Researcher: The target is the sulfurtransferase TusA from Rhodobacterales: MDSVETIDATGLLCPLPVLKLRKRLKSLAPGDCIEMLADDPAAIVDVPHFCTEAGHELLAATEKSGVQVYIVRKAVADIPTP

The starting nanobody, numbered sequentially along its chain, is: QVQLQESGGGLVQAGGSLRLSCAASGRTDSIRRMGWFRQAPGKEREFVAAIYLEFGYPNYADSVKGRFTISRDNAKNTVYLQMNSLKPEDTAVYYCAAKSYDSIYNEYKYWGQGTQVTVSS

Predicted complex (target, then binder):
Amino acid sequence: MDSVETIDATGLLCPLPVLKLRKRLKSLAPGDCIEMLADDPAAIVDVPHFCTEAGHELLAATEKSGVQVYIVRKAVADIPTP
Amino acid sequence: QVQLQESGGGLVQAGGSLRLSCAASGRTDSIRRMGWFRQAPGKEREFVAAIYLEFGYPNYADSVKGRFTISRDNAKNTVYLQMNSLKPEDTAVYYCAAKSYDSIYNEYKYWGQGTQVTVSS
């Protein structure tokens, strides 16, 4: 199995993609990565905002043929956002 | 659709190096992630390494971290696996695999025929 887990959030609308991402990130170790697929236009704004607020790293975000792909690395340490 | 062709396998002594190549053809613009799996006789196929083509982010199995490096050449639609410090337990058939943008699950849709890597002690 590929070491990067994929969350399928296609077909889900705000706030569900970010909630699903947050839930799965809780179970990951610091430094682990996860891929999320989405197609809600709001996720383009919501995912980067969530990563900033939670201190996770958004390694990549791209869109092709209506499918958005986000690569998120779980924060190495729990550092509160300002 | 997408066709994958591996090359670069062979016989090498322990501690040696090999470089595998996987060339993609067909609708290569639909590919988001390419990588390598391996299968030793009598064992289940296991993940080795993969890379996101759009942004070049690589991931590795723990067993190969620090020894193997995956890279891409998007102009040639090709990924490479540089295998250093090879061990007898790396002996396997190595398969190239690809995920497309239309994959809903964590599933590799396209597979090559495999290339044999044999590491002698």
């Amino acid at each position: 199995m590929d070491s990067v887990e994929t969350i399928d959030a296609t077909g889900l609308l705000c706030p569900l993609p970010v909630l699903k991402l947050r839930k799965r990130l809780k179970s990951l170790a610091p430094g682990d990565c996860i891929e999320m697929l989405a197609d809600d236009p709001a996720a383009i704004v919501d995912v980067p905002h969530f990563c900033t607020e939670a201190g996770h790293e958004l390694l990549a975000a791209t869109e092709k043929s209506g499918v958005q792909v986000y690569i998120v690395r779980k924060a190495v340490a729990d550092i509160p956002t300002p | 659709q997408v066709q994958l062709q591996e090359s670069g396998g062979g016989l090498v002594q322990a501690g040696g190096s090999l470089r595998l190549s996987c060339a993609a053809s067909g609708r290569t613009d639909s590919i988001r992630r390419m990588g390598w799996f391996r299968q030793a006789p009598g064992k289940e196929r296991e993940f080795v390494a993969a890379i996101y083509l759009e942004f070049g982010y690589p991931n590795y199995a723990d067993s190969v971290k620090g020894r193997f490096t995956i890279s891409r050449d998007n102009a040639k639609n090709t990924v490479y696996l540089q295998m250093n410090s090879l061990k007898p337990e790396d002996t396997a058939v190595y398969y190239c695999a690809a995920k497309s943008y239309d994959s809903i699950y964590n599933e590799y849709k396209y597979w090559g025929q495999g290339t044999q890597v044999t590491v002698s002690s």

Modeller: All structures and binding effects here are computed predictions, with no experimental measurement behind them.

Researcher: What does R33L+Y52L do to the starting nanobody?

Modeller: Computed binding goes down sharply. In CDR1, R33 forms a salt bridge with target D2, while Y52 in CDR2 hydrogen-bonds to target E35 and packs against it and I71. Leucine can make neither polar bond, and the variant has no reliable pose. Either substitution could be responsible.

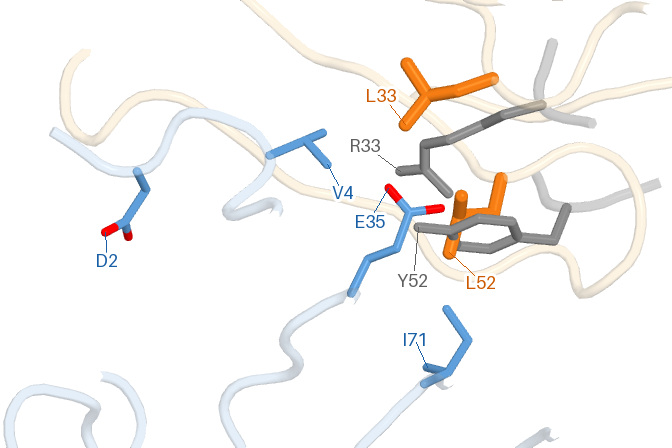
R33L+Y52L near target D2, V4, E35 and I71, with old side chains gray, new ones orange and target residues blue. Each close-up shows one of several predicted models, with close polar atoms joined by dashes; the discussion ignores those that don't recur across predictions.

Researcher: And R33H+Y101Q?

Modeller: Again computed binding falls a long way, with no trustworthy pose. Histidine is shorter than arginine and mostly neutral, a poor partner for target D2. In CDR3, glutamine removes the ring that Y101 rests against target K64 and V69. The two effects cannot be separated.

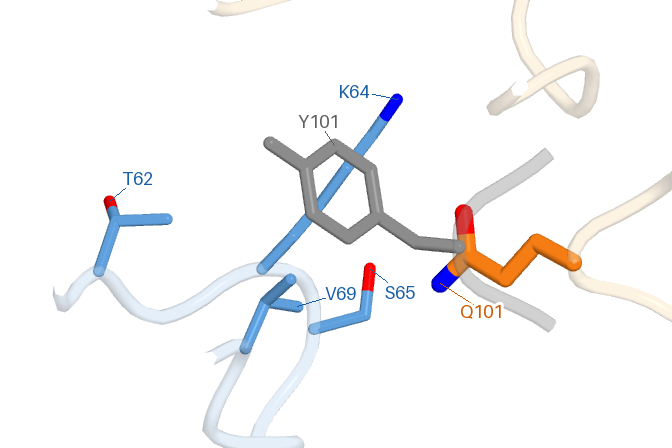
Y101Q beside target K64 and V69.

Researcher: What about R32N, in CDR1?

Modeller: That alone sends computed binding steeply down. R32 forms a salt bridge with target E35 and lies against L37. Asparagine has neither the charge nor the reach, which probably explains why the placement becomes uncertain.

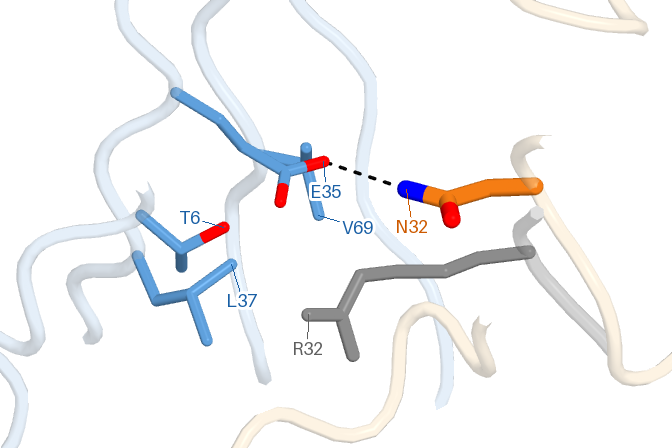
R32N near target E35 and L37.

Researcher: How does R32A+F55Y fare?

Modeller: Computed binding drops heavily, and no dependable pose emerges. Alanine cannot bridge to target E35. Tyrosine adds a hydroxyl to the CDR2 ring that sits on target A60, T62 and I71. Losing R32 could be enough, so this says little about F55Y.

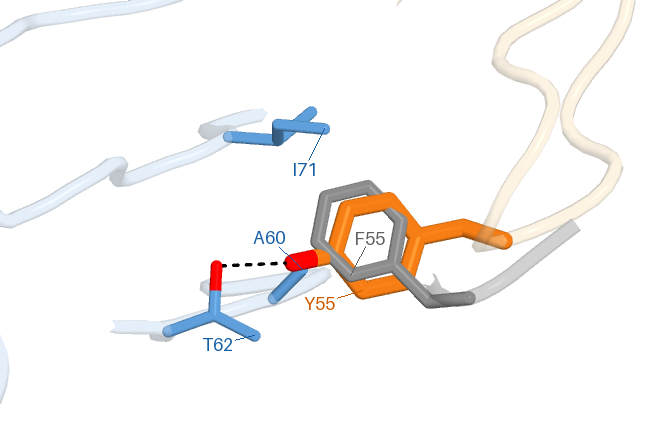
F55Y beside target A60, T62 and I71.

Researcher: Y101Q+N106Q, both in CDR3?

Modeller: Computed binding goes down. The ring against target K64 and V69 is removed, and N106, which packs on target T6, grows by one carbon. The pose is too uncertain to show what either glutamine does.

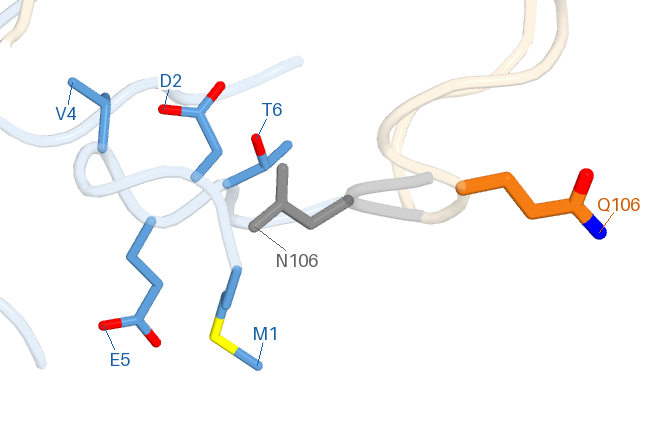
N106Q, overlaid on the earlier design's pose, near target V4, E5 and T6.

Researcher: What happens with I104Y?

Modeller: Computed binding stays about level. This CDR3 isoleucine only grazes target D8 and L37, and tyrosine finds no lasting contact, so the larger ring seems to add nothing. The starting design remains the current lead.

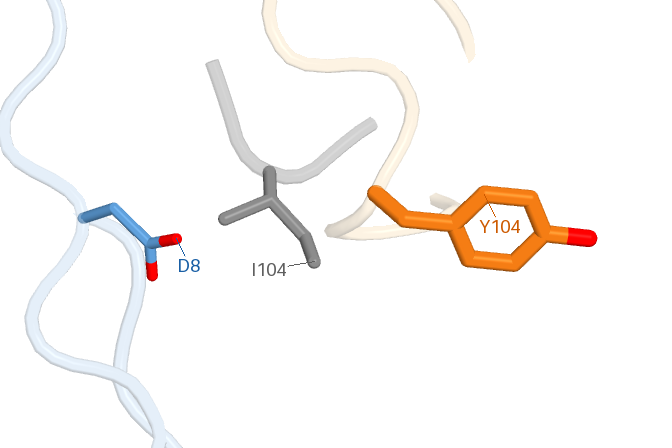
I104Y near target D8.

Researcher: And R33K+Y57F?

Modeller: Computed binding goes up, making this the current lead. Lysine keeps the salt bridge to target D2. In CDR2, F57 gives up tyrosine's hydrogen bond to target R73, but still packs on C33 and L59 and adds I71, nonpolar company that suits phenylalanine. Binder N59 also gains hydrogen bonds to target D2 and S3. Neither substitution can take the credit alone.

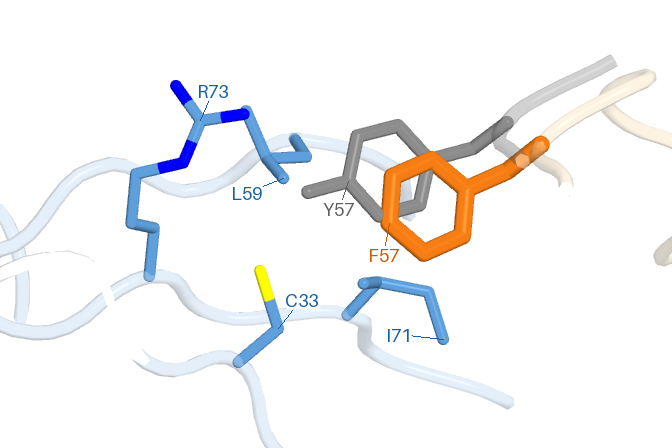
Y57F among target C33, L59, I71 and R73.

Researcher: What does R32N+Y101D do to that design?

Modeller: It brings a large fall in computed binding and leaves the pose unresolved. The charge that pairs with target E35 goes, as does the ring on target K64 and V69. Aspartate might in principle pair with K64, but there is no sign of a rescue.

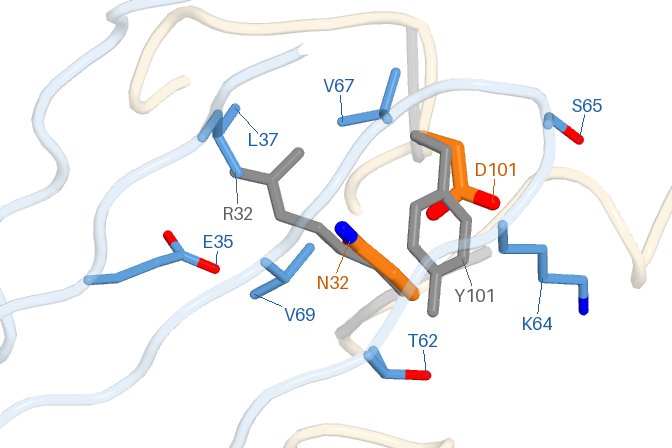
R32N+Y101D, overlaid on the earlier design's pose, near target E35, L37, K64 and V69.

Researcher: How about R32L+N59Q?

Modeller: Computed binding is far lower, without a credible pose. Leucine could suit target L37 but cannot form a salt bridge with E35. Glutamine lengthens the CDR2 side chain that bonds to target D2 and S3, though its share of the loss is unclear.

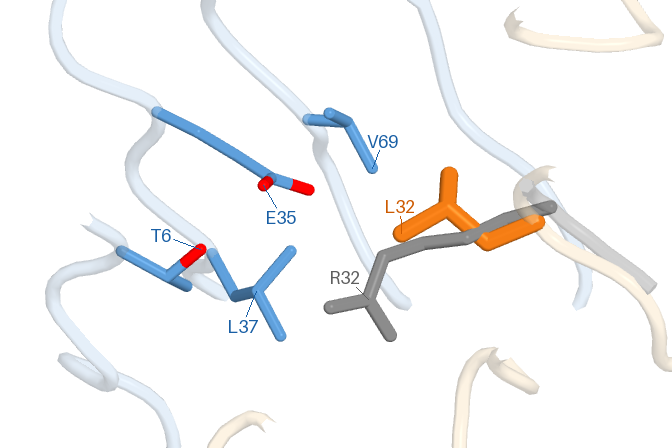
R32L near target E35 and L37.

Researcher: Y101V on its own?

Modeller: Computed binding goes down a great deal, and the nanobody has no settled placement. Valine is hydrophobic but short, so it probably cannot cover target K64 and V69 as the broad tyrosine ring does.

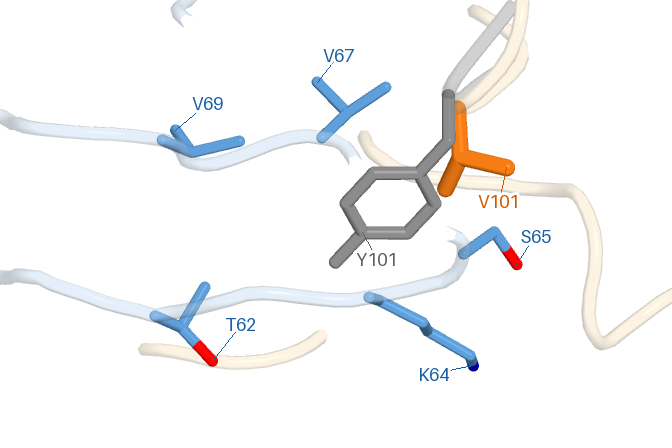
Y101V, overlaid on the earlier design's pose, near target K64 and V69.

Researcher: And Y101R?

Modeller: Here too computed binding falls steeply, with no reliable pose. Arginine has length, but lacks the aromatic ring and would bring a positive charge near target K64. Size alone seems insufficient.

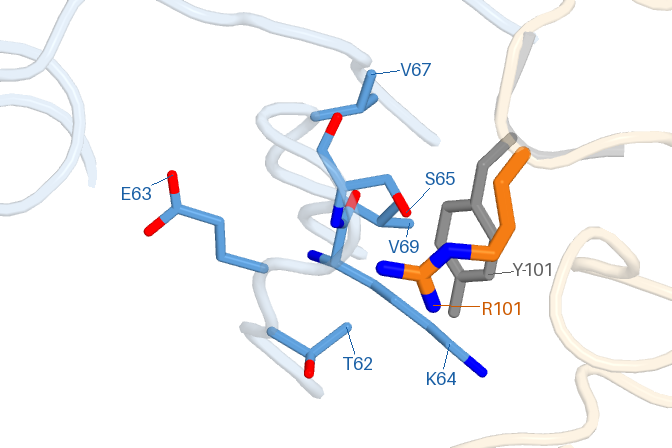
Y101R, overlaid on the earlier design's pose, near target E63, K64 and V69.

Researcher: What comes of R32S?

Modeller: A large drop in computed binding, with the pose in doubt. Serine can hydrogen-bond, but is neutral and probably too short to replace arginine's contacts with target E35 and L37.

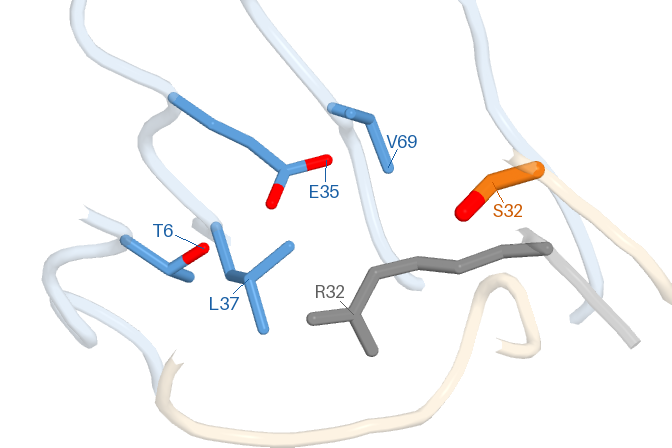
R32S near target E35 and L37.

Researcher: And R32K?

Modeller: Computed binding goes down, though less than with the neutral replacements. Lysine keeps the salt bridge to target E35 but packs on V69 instead of L37. Elsewhere, framework F47 loses contact with target M1, and binder N59 loses its bond to target D2. Charge appears to preserve the pose, while arginine's shape fits it better.

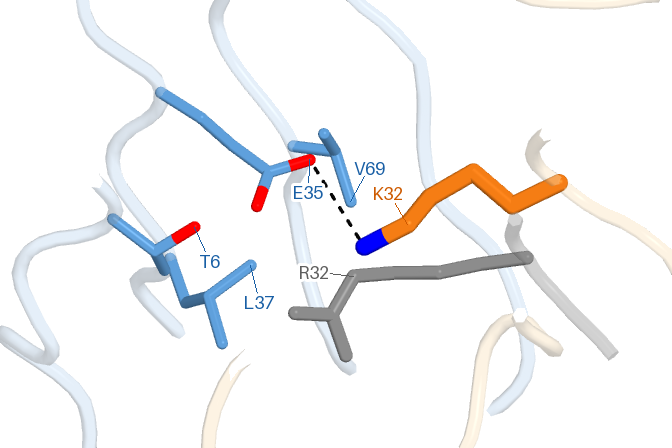
R32K among target E35, L37 and V69.

Researcher: What about I104K?

Modeller: Computed binding goes up, and the substitution joins the current lead. Isoleucine only brushes target D8, and lysine makes no consistent contact, so the contacts do not explain the gain. A general attraction to the nearby acidic side chain is possible.

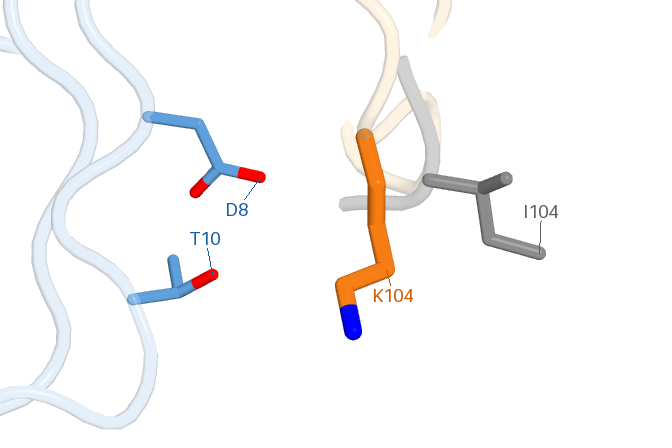
I104K near target D8 and T10.

Researcher: How does Y101E do?

Modeller: It lowers computed binding sharply and gives no convincing pose. Glutamate could complement target K64, yet it fares poorly, like valine and arginine. The likely common cause is losing the ring's packing on target K64 and V69.

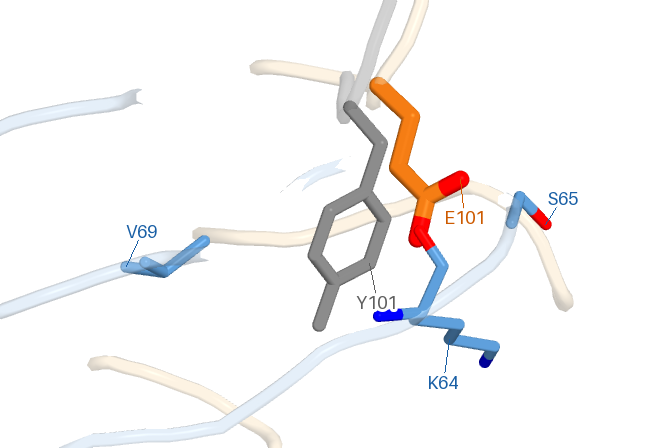
Y101E, overlaid on the earlier design's pose, near target K64, S65 and V69.

Researcher: And Y105G, in CDR3?

Modeller: Computed binding rises, so this is carried forward. Y105 has no stable target contact, and glycine only skims target T6. Binder K104 now packs on target D8, while binder F55 and N106 lose their packing on target V69 and T6, respectively. Glycine's flexibility may let the loop settle differently.

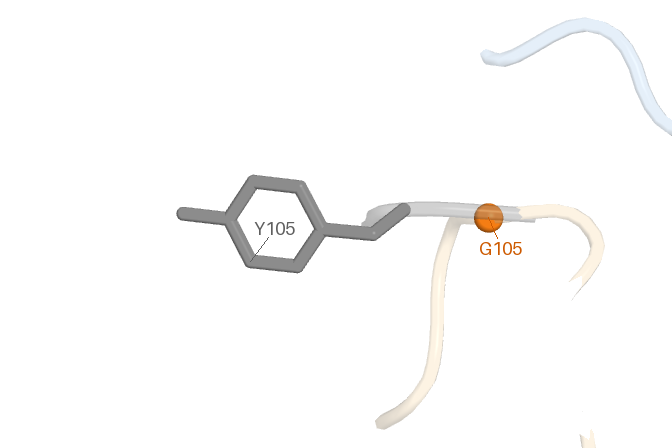
Y105G, with no target residue close enough to be drawn.

Researcher: What does F55T+S103N do?

Modeller: Computed binding goes up, and both enter the current lead. F55 packs on target A60, T62 and I71, whereas threonine just grazes the first two. In CDR3, N103 is as marginal against target L37 as serine is. Binder E54, however, trades packing on target T62 for a salt bridge with K64. That may outweigh the lost ring, but neither substitution is tested alone.

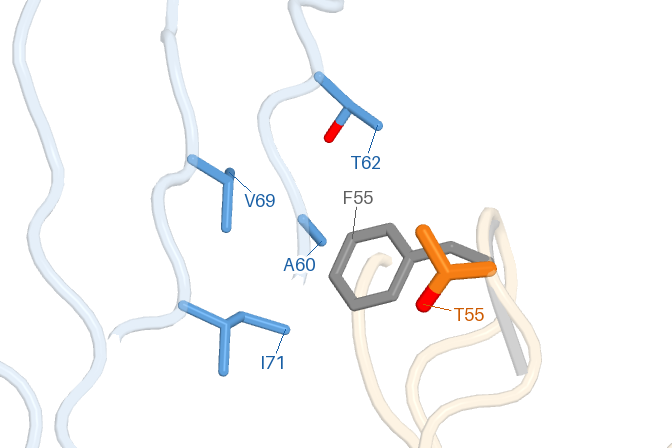
F55T near target A60, T62 and I71.

Researcher: And N59Q by itself?

Modeller: Computed binding goes down, so N59 stays. Glutamine keeps the hydrogen bond to target S3 and the packing on V4, but loses the bond to D2. Binder F47 also loses target M1, and binder D29 its backbone hydrogen bond to target K64. The extra carbon may nudge the whole nanobody.

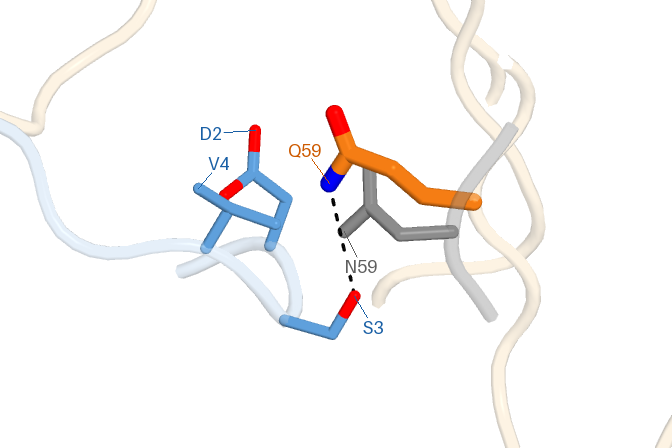
N59Q beside target D2, S3 and V4.

Researcher: Which design comes out best overall?

Modeller: The one carrying R33K+F55T+Y57F+S103N+I104K+Y105G. Its computed binding is far above the starting design's, and its interface is predicted with confidence: QVQLQESGGGLVQAGGSLRLSCAASGRTDSIRKMGWFRQAPGKEREFVAAIYLETGFPNYADSVKGRFTISRDNAKNTVYLQMNSLKPEDTAVYYCAAKSYDNKGNEYKYWGQGTQVTVSS

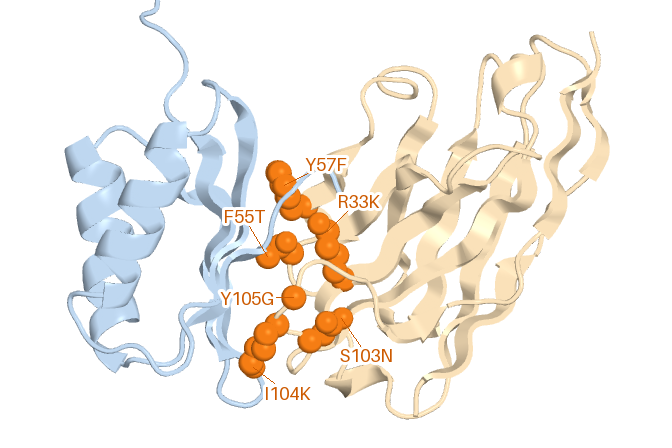
The whole final complex, with the target pale blue, the binder pale orange and side chains that differ from the start as orange spheres.

Researcher: So what does this target want from a binder?

Modeller: The predictions favor positive charges facing two target acids: binder R32 for E35, and lysine or arginine at binder position 33 for D2. On the target's strands they favor aromatic cover, with binder Y101 on K64 and V69, Y52 on E35 and I71, and F57 on L59 and I71. Target K64 also engages binder E54 and the backbone of D29.

At the target's N-terminal end, they favor the short amide of binder N59 bonding to D2 and S3, with binder F47 and Y108 alongside and binder K99 and N106 bonding to target T6. There is more freedom at binder positions 55 and 103 to 105, where the favored design has threonine at 55, asparagine at 103, lysine at 104 and glycine at 105.

They argue against replacing binder R32, even with lysine, exchanging Y101 for a nonaromatic residue, or lengthening N59. Removing the charge at binder position 33 also looks risky, although it occurs only alongside other substitutions.